Tuning a helical minibinder against a bacterial DUF3375 protein

The target is a bacterial protein of the DUF3375 family, possibly just one domain of it. The site combines its N-terminal tail, the helices that follow and a helix near the C-terminus, and the binder is a 70-residue helical miniprotein. Every structure and outcome here is a computed prediction, and none has been tested in the lab.

Target sequence: MALDYTTLDILRQNHPAWRLLRAQHAPLVASFLHRVFIVPNVRILSQADLVEALEDELFALRQQQGADLFPGTAQNYLNDWADNEKGWLRKFYPEGTDEPHFDLTAATEKALSWLEGLTE

Starting binder: DEEEEEEEAIEVAYEYQDELKKLLKKYGETKKGLRKFLKFLKENTDVSEDVAKLAVVMFFMYVDYVKSLQ

The two are predicted to dock like this:
């Protein structure tokens, strides 16, 4: 396998894992998603559970670092992270329910794994 | 500037790819392997730690991408 400069340049512009690692709110996205999916080995969370968890995280962070740090709501962030351009979460509707559920995309799982390697 | 750091990281990953490939063969796509790549770049280049971390991630991202084509 040989590295191709042009391919690396394209990947840094378009790969969802890279975009997560370089995102403005990367510390929030990475730490939160790691804590609620990876640490407890949970594959799928309902929107209600995920919103509640993110609201708690945002509340704590705003108390610590300032009320203006994260101006969006938990729901707004989750919808943004699941948007096709972000590709960090996958939003879907399980059979028998009309409540959205979320899981990590493969790209996000890779990004979190790489971050774990770099921090220990 | 963030874009300049990313461009520098690409250049580092490209320039040192033979050594990174040797480390990949020895340690695999593991957290230990990733840390060995980071250590190698920090010891053998003058780039910042942030640039070194980016270069290691770019190398692993490229490896993962190539595997997805198979």
């Amino acid at each position: 396998m040989a590295l191709d400069y042009t391919t690396l340049d394209i990947l840094r512009q378009n790969h969802p894992a890279w975009r997560l690692l370089r995102a403005q709110h990367a510390p929030l996205v990475a730490s939160f998603l790691h804590r609620v999916f990876i640490v407890p080995n949970v594959r799928i969370l309902s929107q209600a559970d995920l919103v509640e968890a993110l609201e708690d995280e945002l509340f704590a962070l705003r108390q610590q670092q300032g009320a203006d740090l994260f101006p969006g709501t938990a729901q707004n962030y989750l919808n943004d992270w699941a948007d096709n351009e972000k590709g960090w979460l996958r939003k879907f509707y399980p059979e028998g329910t009309d409540e959205p559920h979320f899981d990590l995309t493969a790209a996000t799982e890779k990004a979190l794994s790489w971050l774990e390697g770099l921090t220990e | 500037d963030e874009e300049e750091e990313e461009e520098e990281a690409i250049e580092v990953a490209y320039e040192y790819q033979d050594e990174l490939k040797k480390l990949l063969k020895k340690y695999g796509e593991t957290k230990k392997g990733l840390r060995k790549f980071l250590k190698f770049l920090k010891e053998n280049t003058d780039v910042s730690e942030d640039v070194a971390k980016l270069a290691v991630v770019m190398f692993f991202m490229y490896v993962d991408y190539v595997k997805s084509l198979q």

At the start, binder helix 1 faces the target's R12, R22 and tail, helix 2 meets the stretch around G117, and helix 3 lies across W18 and W114. Edits always refer to the binder, and each mutant is built on and compared with the current lead, initially the starting design.

The first mutant, F59->Y with Y62->H, scores level with the start. Both positions lose the target's M1, and H62 also gives up the hydrogen bond to the A2 backbone while staying against L3, T7 and L8. That looser hold on the tail seems tolerable, but neither edit is kept.

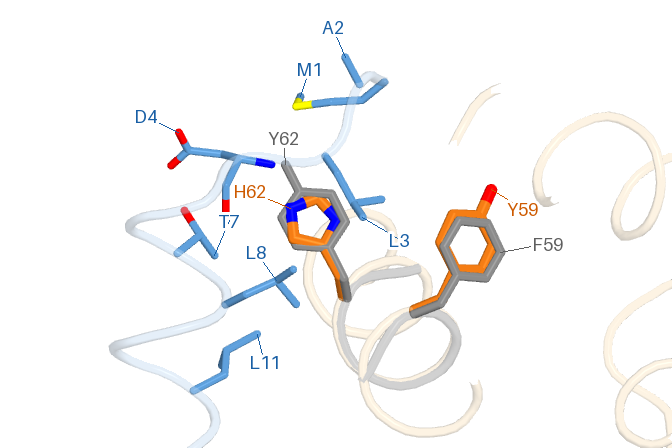
Y62->H and F59->Y near target M1, A2, L3, T7 and L8, with old side chains gray, new ones orange and target residues blue. Each close-up shows one of several predicted models, with close polar atoms joined by dashes; the text counts only contacts that most of the models share.

With K53->Y, the modelled interface deteriorates. Tyrosine touches the target's L118 just as lysine does, so the ring finds no new partner. Binder E6 slips off R12, but the contacts offer no clear explanation.

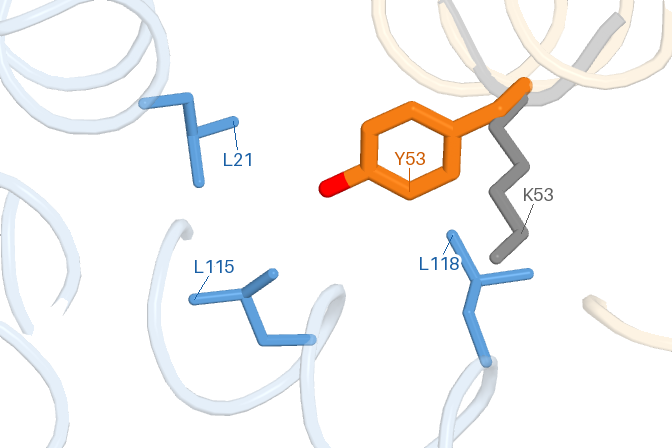
K53->Y beside target L21, L115 and L118.

Q17->K plus D64->Y underperforms in silico, and the binder can no longer be placed reliably. In the lead, Q17 hydrogen-bonds to the target's L3 backbone and D64 forms a salt bridge with K110. Disturbing either could be responsible.

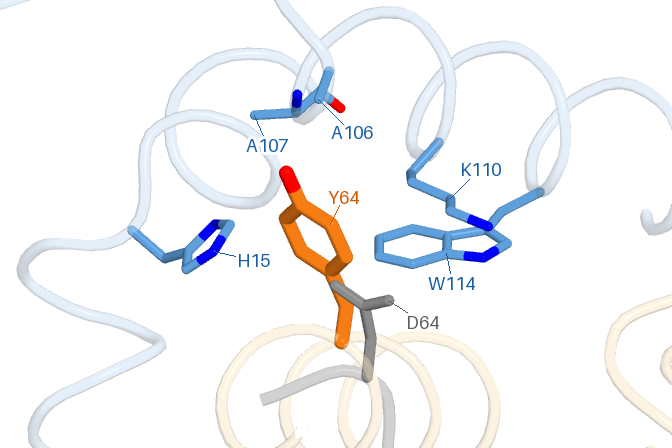
D64->Y near target H15, K110 and W114.

Y14->L with L34->Q scores above the start and becomes the current lead. Where tyrosine only grazes the target, leucine settles against L3, D4, Y5 and L8, plausibly a closer fit for this largely greasy patch. Q34 keeps W114 and G117, binder L38 picks up L118, and binder E7 gains a hydrogen bond to Y5. The two edits share the credit.

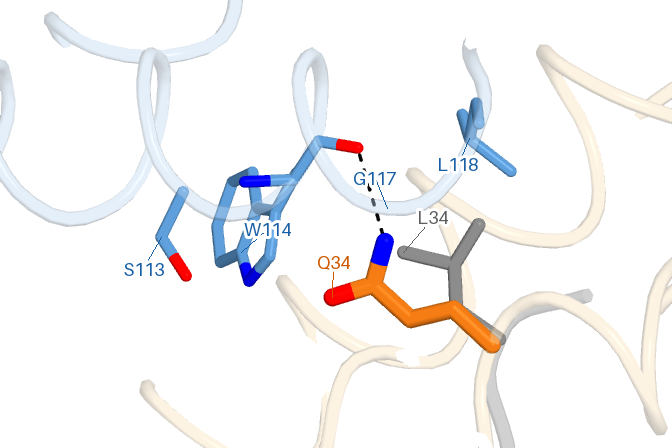
L34->Q beside target W114, G117 and L118.

K31->H improves the modelled interface and is carried forward. Lysine's salt bridge to the target's E116 goes, but histidine stays against E116 and G117 and hydrogen-bonds to both the side chain and backbone of S113. Short-range bonds from a compact ring may be worth more here than an exposed, flexible charge pair.

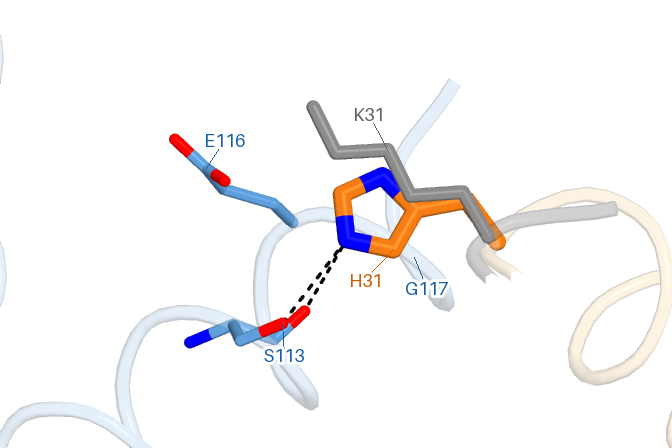
K31->H with target S113, E116 and G117.

Combining E3->R, E6->L, M58->F and M61->F scores far below the lead, leaving no trustworthy model of the complex. In the lead, E6 pairs with the target's R12 and R22, while both methionines lie against W18. Removing acids near arginines could hurt, as could forcing rigid rings into space held by flexible chains.

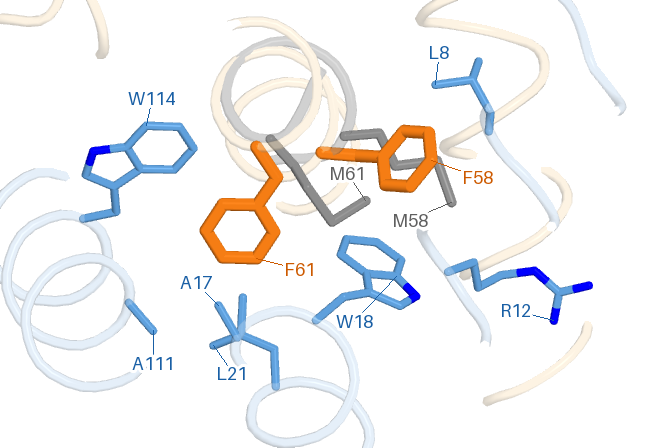
M61->F and M58->F among target L8, R12, W18 and W114.

The mutant with L14->H, F60->N, Y62->V and V66->Y is expected to reduce affinity sharply. H14 retains only the target's D4, abandoning L3, Y5 and L8. N60 offers W114 a small polar group in place of a ring, and the hydrogen bond to the A2 backbone passes from position 62 to Y66. Lost hydrophobic cover is a likely cause, though no single edit can be blamed.

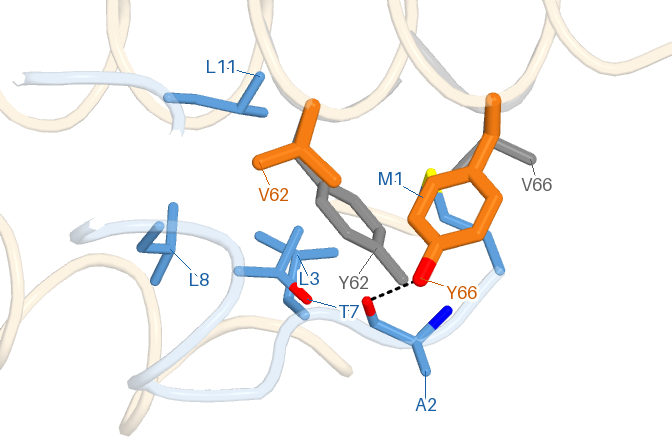
Y62->V and V66->Y along target M1, A2, L3, L8 and L11.

E6->I with L54->E also underperforms badly. Isoleucine still touches the target's R12, W18 and R22, but cannot make glutamate's salt bridges or its hydrogen bond to W18. E54 and binder E2 now pair with R22, and E3 with R12, which suggests that acids elsewhere cannot stand in for one at position 6.

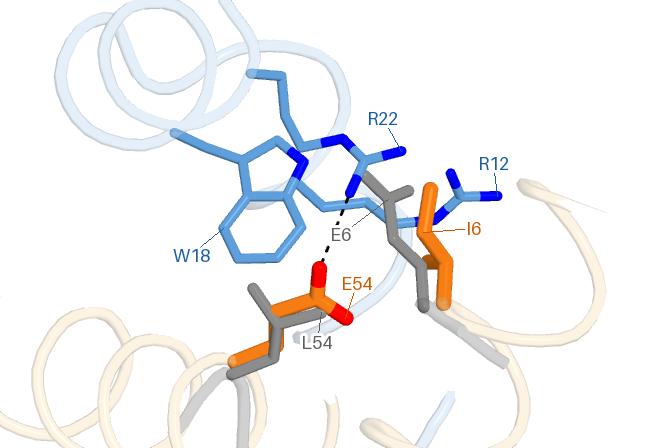
E6->I and L54->E facing target R12, W18 and R22.

K21->W together with V56->T outperforms the lead in silico and replaces it. Tryptophan covers the target's L3 as well as M1, and a broad ring probably suits these nonpolar tail residues better than lysine does. T56 eases away from L118 as binder V57 reaches it.

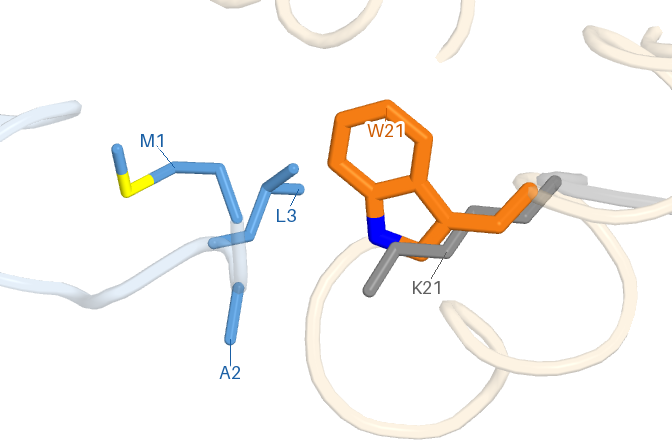
K21->W beside target M1, A2 and L3.

D50->L with Y65->L scores below the current lead. Position 50 has no lasting contact either way, while L65 keeps the target's L11 but loses T7. Leucine's shorter reach may be the cost, although position 50 could act through the binder's own fold.

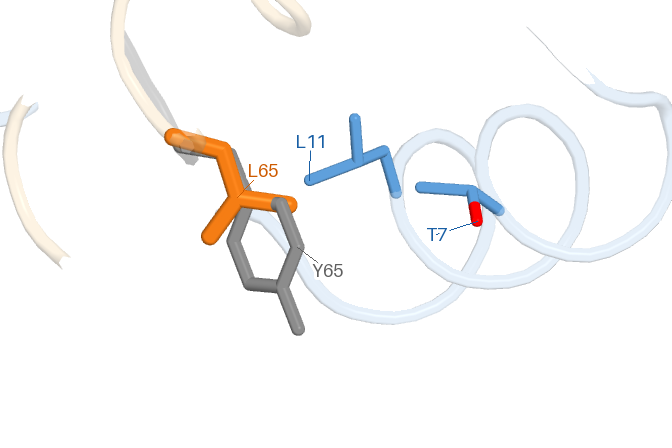
Y65->L next to target T7 and L11.

With D1->S, E2->K, E6->D and V57->I, the modelled interface improves, and this becomes the lead. S1 stays clear of the target, while K2 hydrogen-bonds with R22, including its backbone, and binder E5 gains a salt bridge to that arginine. D6 preserves both salt bridges and the W18 hydrogen bond, and the larger I57 adds L21 to its hydrophobic neighbours. Which edit matters most is unresolved.

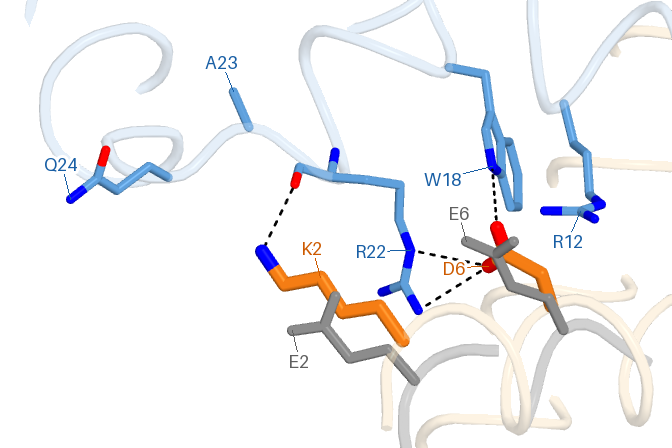
E6->D and E2->K near target R12, W18 and R22.

D6->V plus Y62->W falls far below the new lead. Valine cannot pair with the target's arginines or hydrogen-bond to W18, and binder K2 loses R22 too. W62 keeps M1, A2 and L3 but leaves T7, L8 and L11, perhaps being too bulky to sit against that helix.

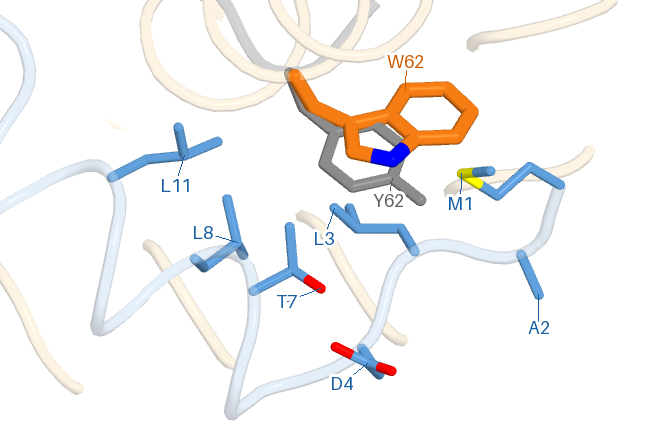
Y62->W beside target M1, L3, T7, L8 and L11.

Y62->L alone is expected to reduce affinity. Leucine holds the target's L3, T7, L8 and L11 but loses M1 and the A2 hydrogen bond. The earlier histidine mutant lost those too and held level, so they may not be the whole story; a modest, flat ring with a polar group may simply fit best.

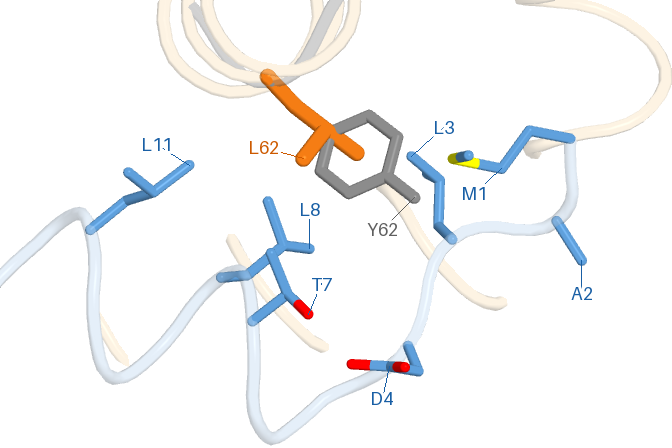
Y62->L beside target M1, A2, L3, L8 and L11.

E7->A with I57->T leaves the modelled interface about as good as before, and the lead stands. Alanine drops the bonds to the target's Y5 and R12, but also removes a negative charge close to D9, so the effects may offset. T57 loses L21 and L118 yet keeps W18 and W114.

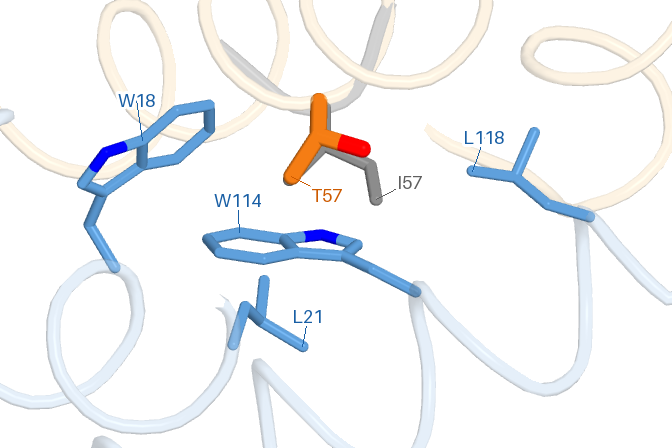
I57->T among target W18, L21, W114 and L118.

E3->S with E7->H likewise scores on a par with the lead and is not adopted. Position 3 only brushes the target's R12 in either form. H7 hydrogen-bonds to Y5 and R12 without the repulsion from D9, so position 7 apparently does not need an acid.

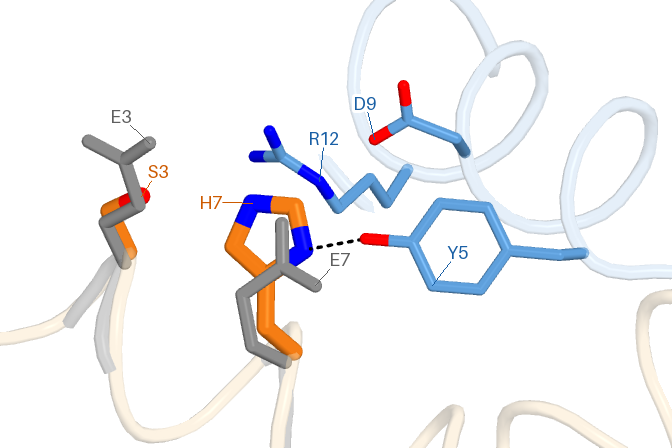
E7->H and E3->S near target Y5, D9 and R12.

Under E5->W and I10->P, the modelled interface deteriorates severely. Tryptophan forfeits the salt bridge to the target's R22 and finds no stable partner, while proline loses Y5. Proline also lacks the backbone NH a helix needs, so it may distort helix 1, consistent with binder K2, D6 and E7 all losing contacts.

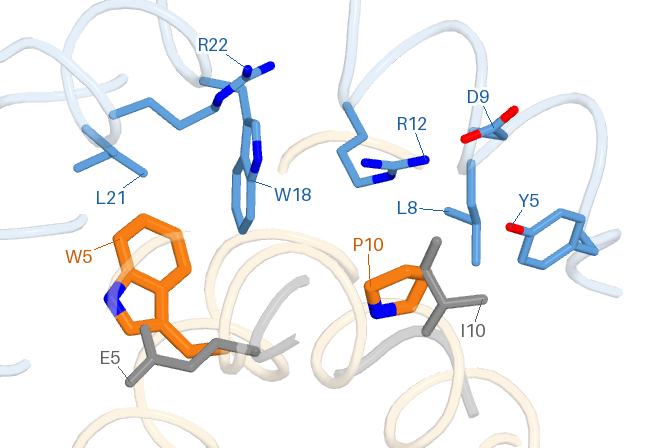
I10->P and E5->W near target Y5, L8, R12 and R22.

D6->K with L54->I underperforms by a wide margin. Lysine loses both salt bridges and places a positive charge beside the target's R22, which probably repels it. I54 keeps W18, but both it and binder K2 lose R22.

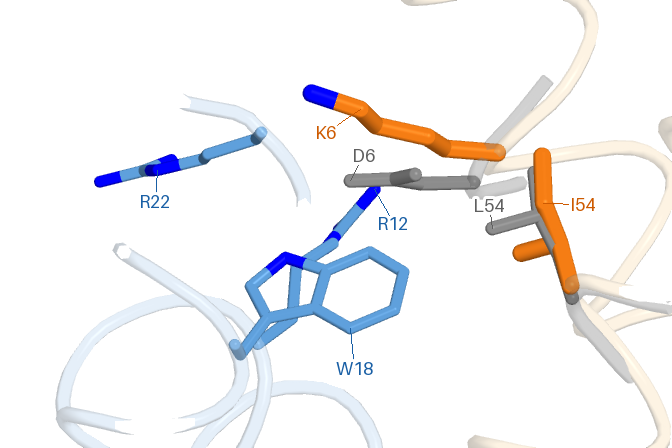
D6->K and L54->I facing target R12, W18 and R22.

The best design overall is therefore the lead carrying D1->S, E2->K, E6->D, Y14->L, K21->W, K31->H, L34->Q, V56->T and V57->I. It scores far above the start, with a confidently predicted interface.

Final binder: SKEEEDEEAIEVALEYQDELWKLLKKYGETHKGQRKFLKFLKENTDVSEDVAKLATIMFFMYVDYVKSLQ

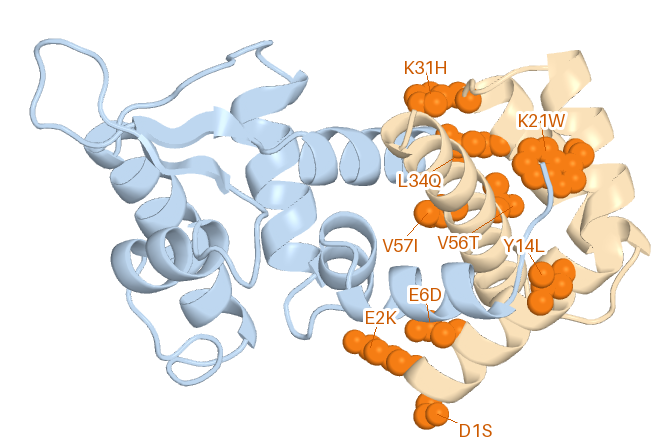
The whole final complex, with the target pale blue, the binder pale orange and side chains that differ from the start as orange spheres.

For this target, the predictions favor an acid at binder position 6, either aspartate or glutamate, bridging the target's R12 and R22 and hydrogen-bonding to W18. Every mutant without it fares far worse, though each carries other edits too. Around the target's W18 and W114, the favored binder surface is hydrophobic: L54, I57, M58, F60 and M61, with threonine tolerated at 57 alongside E7->A.

The target's tail and first helix are best covered in these models by binder L14, W21, Y62 and Y65, with Q17 and Y62 hydrogen-bonding to exposed backbone. At the other end, the predictions favor H31 against the target's S113, supported by Q34 at W114 and D64 at K110. Binder positions 3 and 7 look forgiving. The edits to avoid on their own evidence are leucine at 62 and tyrosine at 53; combined edits also argue against a nonpolar or positive residue at 6, proline within helix 1, and phenylalanines replacing the central methionines.